A minibinder on the helical face of an HPr family protein

The surface covered by the binder lay mainly on two helical stretches of an HPr family phosphocarrier protein from Eubacteriales. It offered a hydrophobic patch of leucine, isoleucine and alanine, with serine, glutamine and lysine alongside. The binder was a helical miniprotein of 88 residues.

Target sequence: MLIKEITITNPQGLQSKSAALFIQKASGYKASIWIANGERKANGKSLLGVLSLGIGKGTVVSLQVEGEDEAEAASELESYLLSDMGENN

Starting binder sequence: SNRERARMVYNLIERLVAILREGAPFAKPEQLERLDRLLQRAVMADIAGDARKVYKILQKLRDLFKEIGRQEKYNQTEEVARGVKALM

Predicted starting complex, target first:
């Protein structure tokens, strides 16, 4: 099990498009993936769940990954959350 | 223009997310999974620029709200679908 704390710097945060891209990446892994904003926690493979977290700029999120491919999953998702999260179309 | 079209589709998908968030509490667990998967597919199709696929997925989402028994959400989803079709 890997746990990463990531501060969101993208001004738009994790919303419709950026959240969908997160889910697309997460769904490619077998690992169990959870993302939390404080005490609010959601399945990282559920778009409606992730959108309910209200993740904006400056939010420190907790990414929890557990499974056979947890290292690869945690690395890619952390890198994505630190990026511009698809802001350039 | 392509920029105007992209902006209009983005606004429609954003509205769809709001509709599903409001409608999700009324869905049975299996219907909620279907809503979530269809939403993900619609957003990915929009990112790929495939308006025809977005439209077809919106029709499925609309019909799913009929199964859930939420006429208001059915109507709102159909309105989003008509907006996407107008851009095709």
């Amino acid at each position: 099990m890997l746990i990463k704390e990531i501060t969101i710097t993208n001004p738009q945060g994790l919303q419709s498009k950026s959240a969908a891209l997160f889910i697309q990446k997460a769904s490619g892994y077998k690992a169990s993936i959870w993302i939390a904003n404080g005490e609010r926690k959601a399945n990282g493979k559920s778009l409606l769940g992730v959108l309910s977290l209200g993740i904006g700029k400056g939010t420190v999120v907790s990414l929890q990954v557990e499974g056979e491919d947890e290292a690869e999953a945690a690395s890619e998702l952390e890198s994505y959350l630190l990026s511009d999260m698809g802001e350039n179309n | 223009s392509n920029r105007e079209r992209a902006r209009m589709v983005y606004n429609l998908i954003e509205r769809l997310v709001a509709i599903l968030r409001e409608g999700a509490p009324f869905a049975k667990p299996e219907q909620l999974e279907r809503l979530d998967r269809l939403l993900q597919r619609a957003v990915m199709a929009d990112i790929a620029g495939d308006a025809r696929k977005v439209y077809k997925i919106l029709q499925k989402l609309r019909d799913l709200f009929k199964e859930i028994g939420r006429q208001e959400k059915y109507n709102q989803t159909e309105e989003v679908a008509r907006g996407v079709k107008a851009l095709m």

At the start, the binder met the target chiefly through its second helix. Binder Asp36, Leu39 and Gln40 lay against the target segment from Lys45 to Leu48, while binder Val43, Met44 and Ile47 faced the target helix bearing Lys17, Ala20, Leu21 and Gln24. Each mutant was compared with the parent sequence, meaning the best design up to that point. All structures and changes in binding came from computation, with none measured.

The M44H mutant was assessed against the parent sequence, and its predicted binding was worse. On the second helix, binder Met44 had rested against target Ala20, Leu21 and Gln24. The mutant could not be placed reliably, but a rigid, polar imidazole was probably a poor substitute for a flexible chain on this largely nonpolar spot.

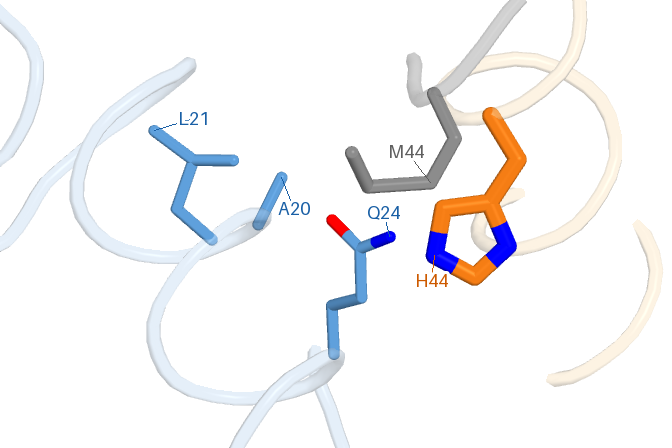
M44H is shown with the old side chain in gray, the new one in orange, and target Ala20, Leu21 and Gln24 in blue. Dashes in these pictures mark polar contacts in a single prediction; only those that persist from model to model count as bonds in the text.

With E14R, the parent sequence was expected to remain the better binder. Glu14, on the binder's first helix, had only grazed target Ser16, and no dependable complex emerged with arginine. So faint a contact explained little, although the reversed charge or longer side chain may have been unfavorable.

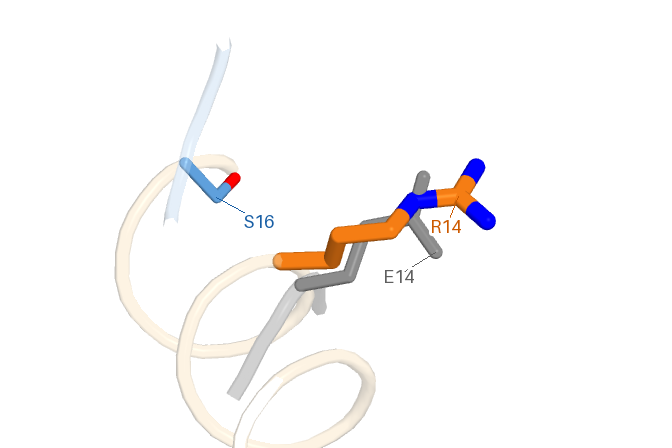
E14R is shown beside target Ser16.

The model estimated that R21K+D36L+L39F greatly diminished binding. Binder Arg21, on the first helix, had brushed target Leu48 and Leu51. Binder Asp36 had hydrogen-bonded to target Ser46 and the adjoining backbone, and binder Leu39 had leaned on target Leu47 and Leu48. The mutant's position was uncertain, and this comparison could not separate lost hydrogen bonds from added bulk.

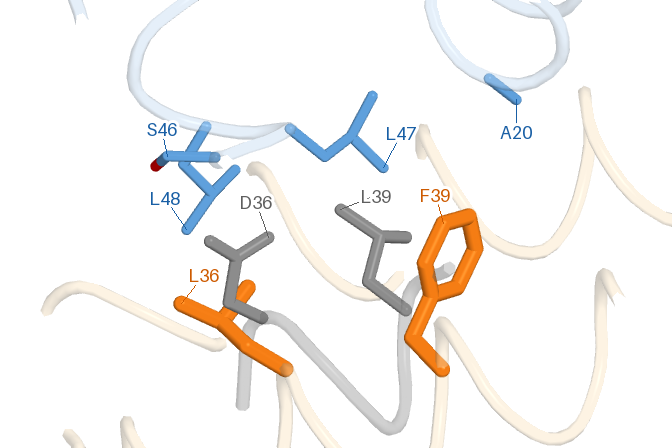
D36L+L39F is shown with target Ala20, Ser46, Leu47 and Leu48.

Predicted affinity following D36L alone fell far below that of the parent sequence. Binder Asp36 had formed hydrogen bonds with target Ser46 and the backbone of target Leu47 and Leu48, where a helix began. The exposed amide groups of a first helical turn generally suit a carboxylate. Leucine could not accept such bonds, a likely reason that no convincing complex was found.

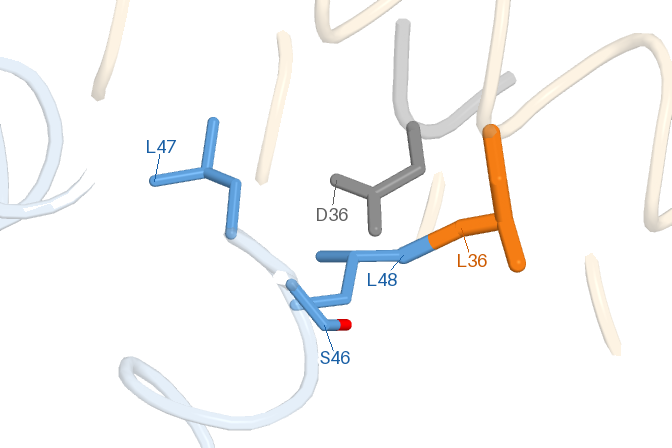
D36L is shown with target Ser46, Leu47 and Leu48.

Swapping in L20V+M44L+L61I gave a far stronger predicted binder, which became the parent sequence. On the first helix, binder Val20 settled against target Leu48, which leucine had scarcely reached, and binder Arg21 gained packing and a backbone hydrogen bond with target Leu51. Binder Leu44 kept target Ala20 and Gln24 but lost Leu21. Position 61, on the binder's third helix, made no lasting contact in either form. Closer seating of the first helix may have helped, but no single mutation could be credited.

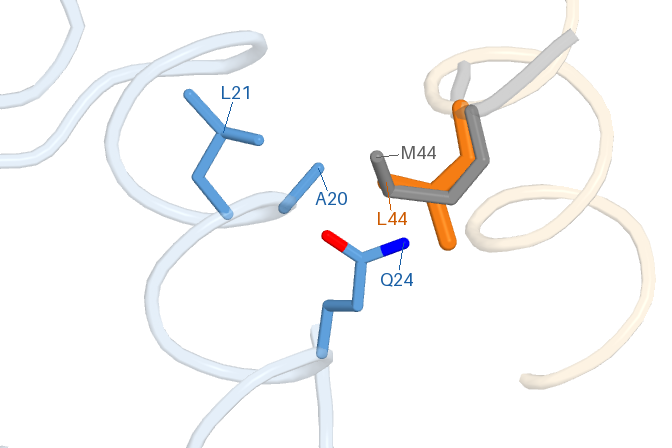
M44L is shown with target Ala20, Leu21 and Gln24.

The L44S mutant was computed to bind far worse than this new parent. Binder Leu44 had covered target Ala20 and Gln24, whereas serine only skimmed the latter. Binder Tyr10 gained contact with target Lys17, and binder Gln40 a hydrogen bond to the backbone of target Lys45, but these apparently could not replace the lost nonpolar packing.

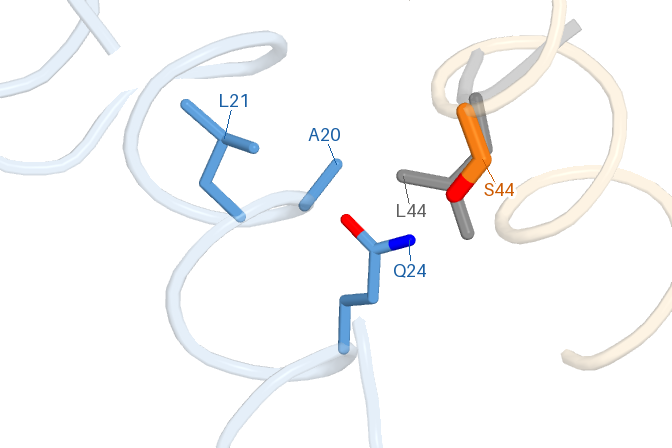
L44S is shown with target Ala20, Leu21 and Gln24.

E14L+Q40W+I47R left the parent sequence much the better binder in the prediction. Binder Glu14 had hydrogen-bonded to target Ser16, binder Gln40 had lain against target Ile23 and Leu47, and binder Ile47 against target Lys17 and Leu21. The mutant had no trustworthy placement. A lost hydrogen bond, a bulky indole and a positive charge near lysine were all possible causes.

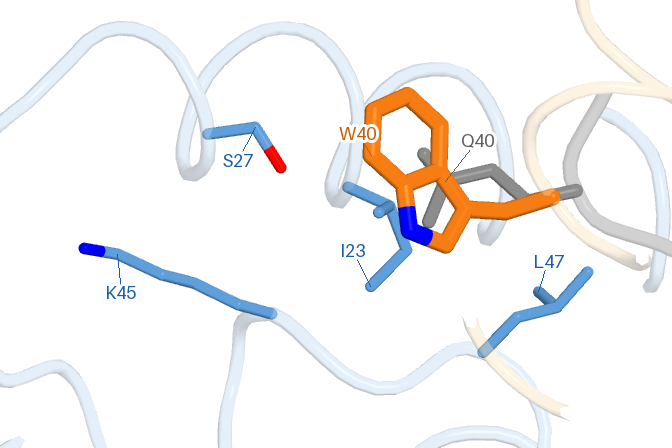
Q40W is shown with target Ile23, Ser27, Lys45 and Leu47.

By the model's estimate, I13V boosted binding, and it was carried forward. Neither isoleucine nor valine at this site on the binder's first helix touched the target consistently, so the contacts did not explain the benefit of a smaller side chain.

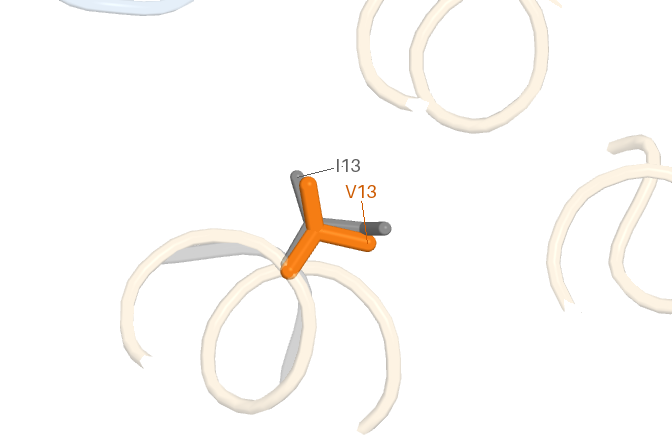
I13V is shown, with no target residue near enough to be drawn.

Computed affinity after R21V+D36W+I47K decreased sharply, and the mutant could not be positioned with confidence. The mutations replaced binder Arg21 beside target Leu51, removed the carboxylate bonded to target Ser46, Leu47 and Leu48, and put lysine where binder Ile47 had met target Lys17 and Leu21. Given the D36L result, losing the aspartate may have been sufficient.

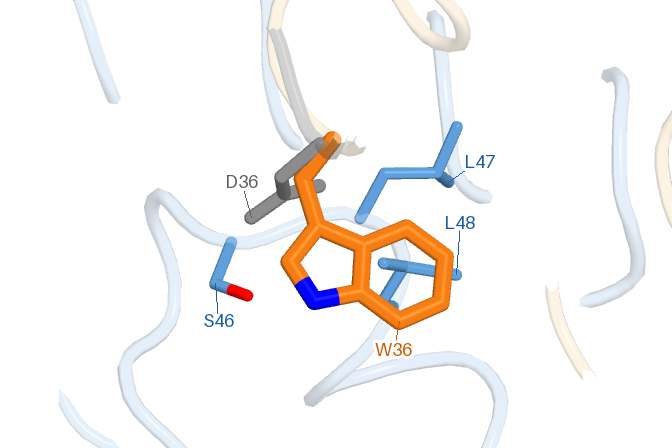
D36W is shown with target Ser46, Leu47 and Leu48, with the mutant laid onto the earlier design's pose.

With L44W swapped in, the design ended up a far weaker predicted binder. Binder Trp44 retained leucine's contacts with target Ala20 and Gln24 and added target Leu21, so the contacts alone did not account for the loss. Taken with histidine and serine, the result suggested a site suited to a medium-sized, nonaromatic hydrophobic chain.

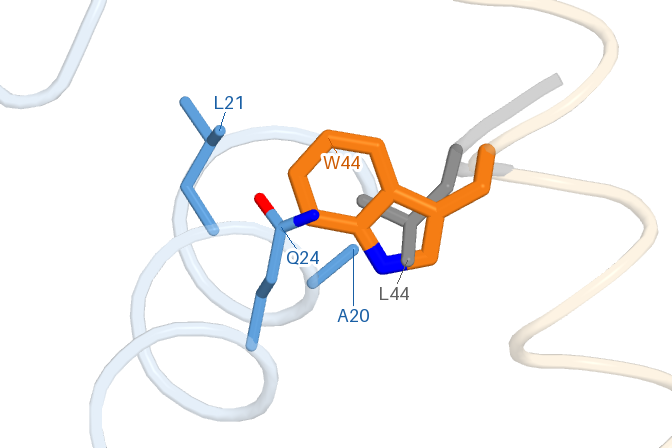
L44W is shown with target Ala20, Leu21 and Gln24.

The V17E+V20S mutant was set against the parent sequence, and its modelled binding was far worse. On the first helix, binder Val17 had lightly touched target Ser16 and Leu51. Glutamate pressed against that serine, and binder Glu14 lost its hydrogen bond to it. Binder Ser20 hardly reached target Leu48, although binder Leu35 gained contact there. Polar groups probably served poorly beside the target's leucines.

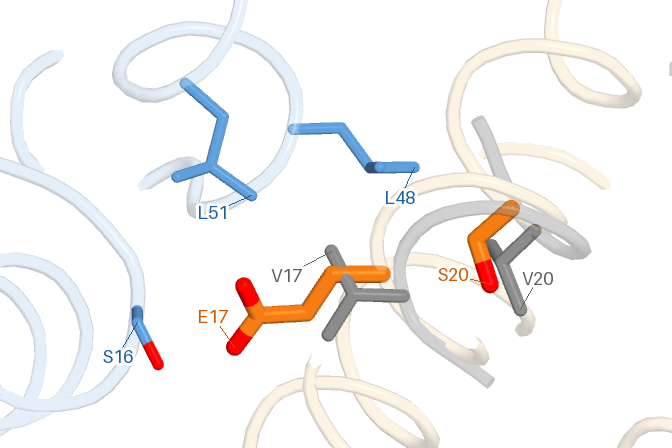
V17E+V20S is shown with target Ser16, Leu48 and Leu51.

With D36Q, the parent sequence was expected to stay far ahead as a binder. Binder Gln36 reproduced aspartate's packing and its hydrogen bonds to target Ser46 and the backbone of target Leu47 and Leu48, leaving no explanation in the contacts. By inference, aspartate's shorter reach or its negative charge at the positive end of the target helix mattered, consistent with the leucine and tryptophan mutants.

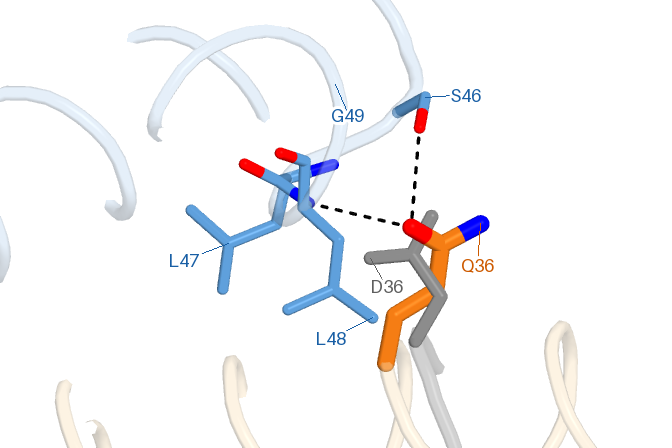
D36Q is shown with target Ser46, Leu47, Leu48 and Gly49.

The model estimated that V17N+R21K+Q40S weakened binding greatly. Binder Asn17 formed a hydrogen bond to target Ser16, which valine had only brushed. However, binder Lys21 lost arginine's hold on target Leu51, and binder Ser40 kept only faint contact with target Ile23 and Leu47, without glutamine's bond to the backbone of target Lys45. Together the losses seemed to outweigh the gain.

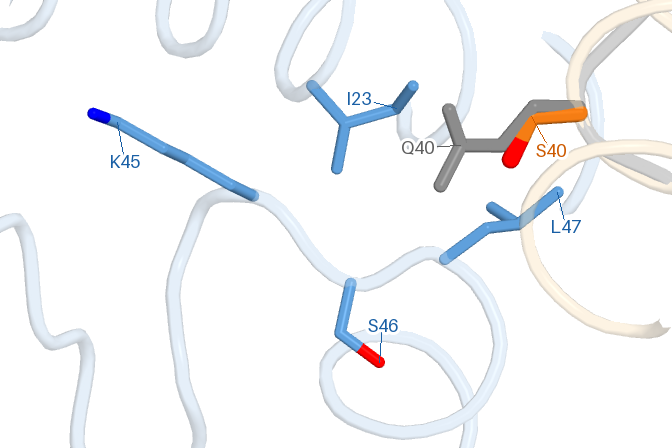
Q40S is shown with target Ile23, Lys45, Ser46 and Leu47.

Predicted affinity following L32R was roughly maintained, and the parent sequence was kept. At this site on the binder's second helix, leucine and arginine alike only grazed target Leu48. The position probably lay far enough toward the rim to accommodate a charge.

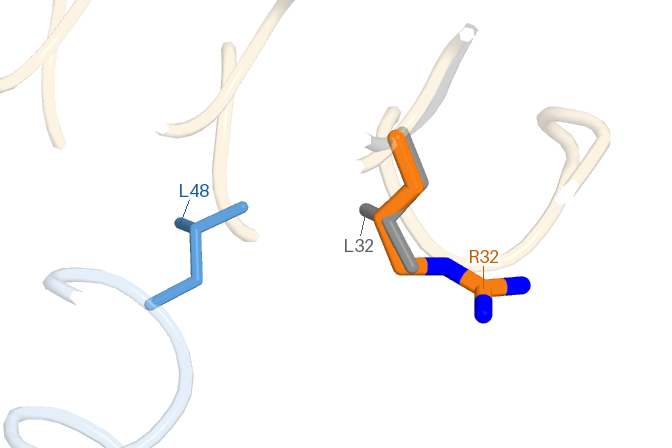
L32R is shown beside target Leu48.

Introducing L39V+V43F produced a much weaker binder in the prediction. Binder Val39 kept target Leu48 but lost Leu47. Binder Phe43 extended beyond valine's contact with target Ala20 to reach target Ser16 and Leu47, and binder Val17 gained packing against target Leu51. Redistributing bulk along the second helix may have spoiled the fit, though neither mutation was tested alone.

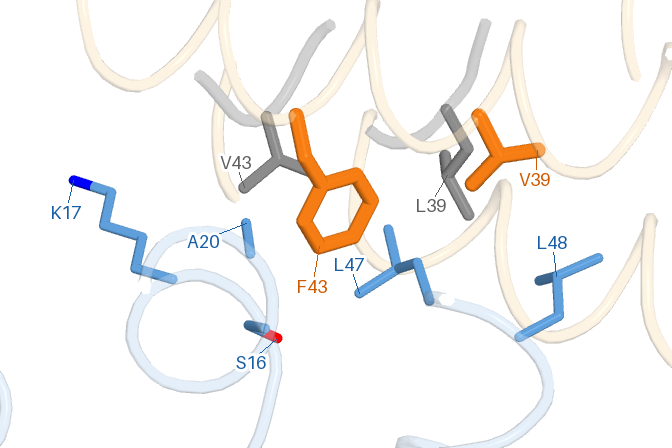
L39V+V43F is shown with target Ser16, Lys17, Ala20, Leu47 and Leu48.

The Y10S+Q40T mutant was predicted to bind better than the parent sequence, and both mutations were retained. On the first helix, binder Tyr10 had lacked a persistent contact, whereas serine hydrogen-bonded to target Lys17. Binder Thr40 kept glutamine's packing against target Ile23 and Leu47 but gave up the backbone bond to target Lys45. Elsewhere, binder Asp46 gained a salt bridge with target Lys17, and binder Leu44 reached target Leu21. Better engagement of Lys17 on the target was a plausible cause, but the two mutations could not be separated.

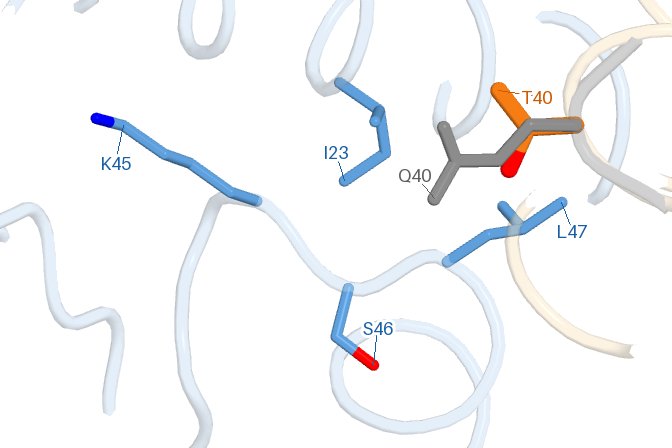
Q40T is shown with target Ile23, Lys45, Ser46 and Leu47.

Q31E+D46L left the updated parent by far the better predicted binder. Both sites lay on the binder's second helix, where position 31 made no stable target contact before or after. Binder Leu46 lost the salt bridge to target Lys17. Binder Arg21 also lost its backbone bond to target Leu51, and packing shifted around target Lys17, Leu47 and Leu48. The missing charge pair was the readiest explanation, although Q31E could have contributed.

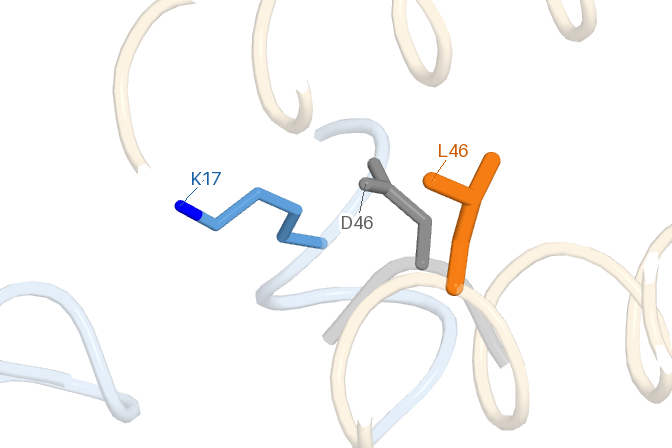
D46L is shown beside target Lys17.

The model estimated that R21K+T40V+A51N left binding about the same, and the mutant was not adopted. Binder Val40 lay against target Ile23 and Leu47 as threonine had, suggesting that the hydroxyl was dispensable. Binder Lys21 lost arginine's backbone bond to target Leu51 and only skimmed target Leu48 and Leu51. Position 51 on the binder's third helix had no regular contact either way. Offsetting effects could not be excluded.

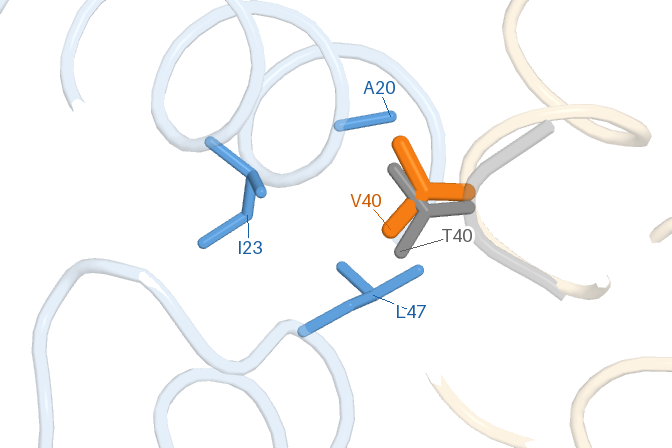
T40V is shown with target Ala20, Ile23 and Leu47.

The best design overall carried Y10S+I13V+L20V+Q40T+M44L+L61I. It was predicted to bind far better than the starting design, and its interface was modelled with confidence.

Final binder sequence: SNRERARMVSNLVERLVAIVREGAPFAKPEQLERLDRLLTRAVLADIAGDARKVYKILQKIRDLFKEIGRQEKYNQTEEVARGVKALM

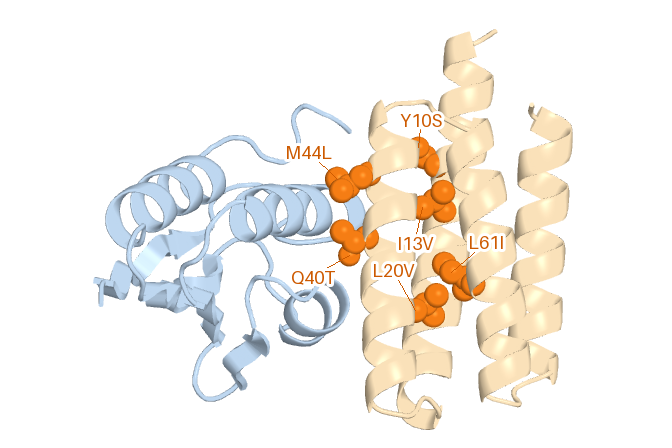
The whole final complex is shown with the target in pale blue, the binder in pale orange, and side chains that differ from the start as orange spheres.

The predictions favored an interface carried by the binder's second helix, with the clearest evidence at positions 36 and 44. Binder Asp36 suited target Ser46 and the helix backbone beyond it, where even glutamine was a poor replacement. Binder position 44 called for a medium-sized hydrophobic residue such as leucine against target Ala20, Leu21 and Gln24. Less directly, combined mutations supported binder Leu39, Val43 and Ile47 over the nonpolar patch, and a compact, branched threonine or valine at binder position 40 against target Ile23 and Leu47.

Around this core, the favored design met target Lys17 with binder Asp46 and Ser10, target Ser16 with binder Glu14, and target Leu48 with binder Val20. Binder Val13 helped without steady contact, while binder position 32 and, in one combination, position 21 tolerated change. The predictions argued against replacing binder Asp36, reversing the charge of binder Glu14, or putting polar or aromatic residues at binder position 44. More tentatively, they also disfavored removing binder Asp46, making binder positions 17 and 20 polar, and crowding the second helix with aromatic rings.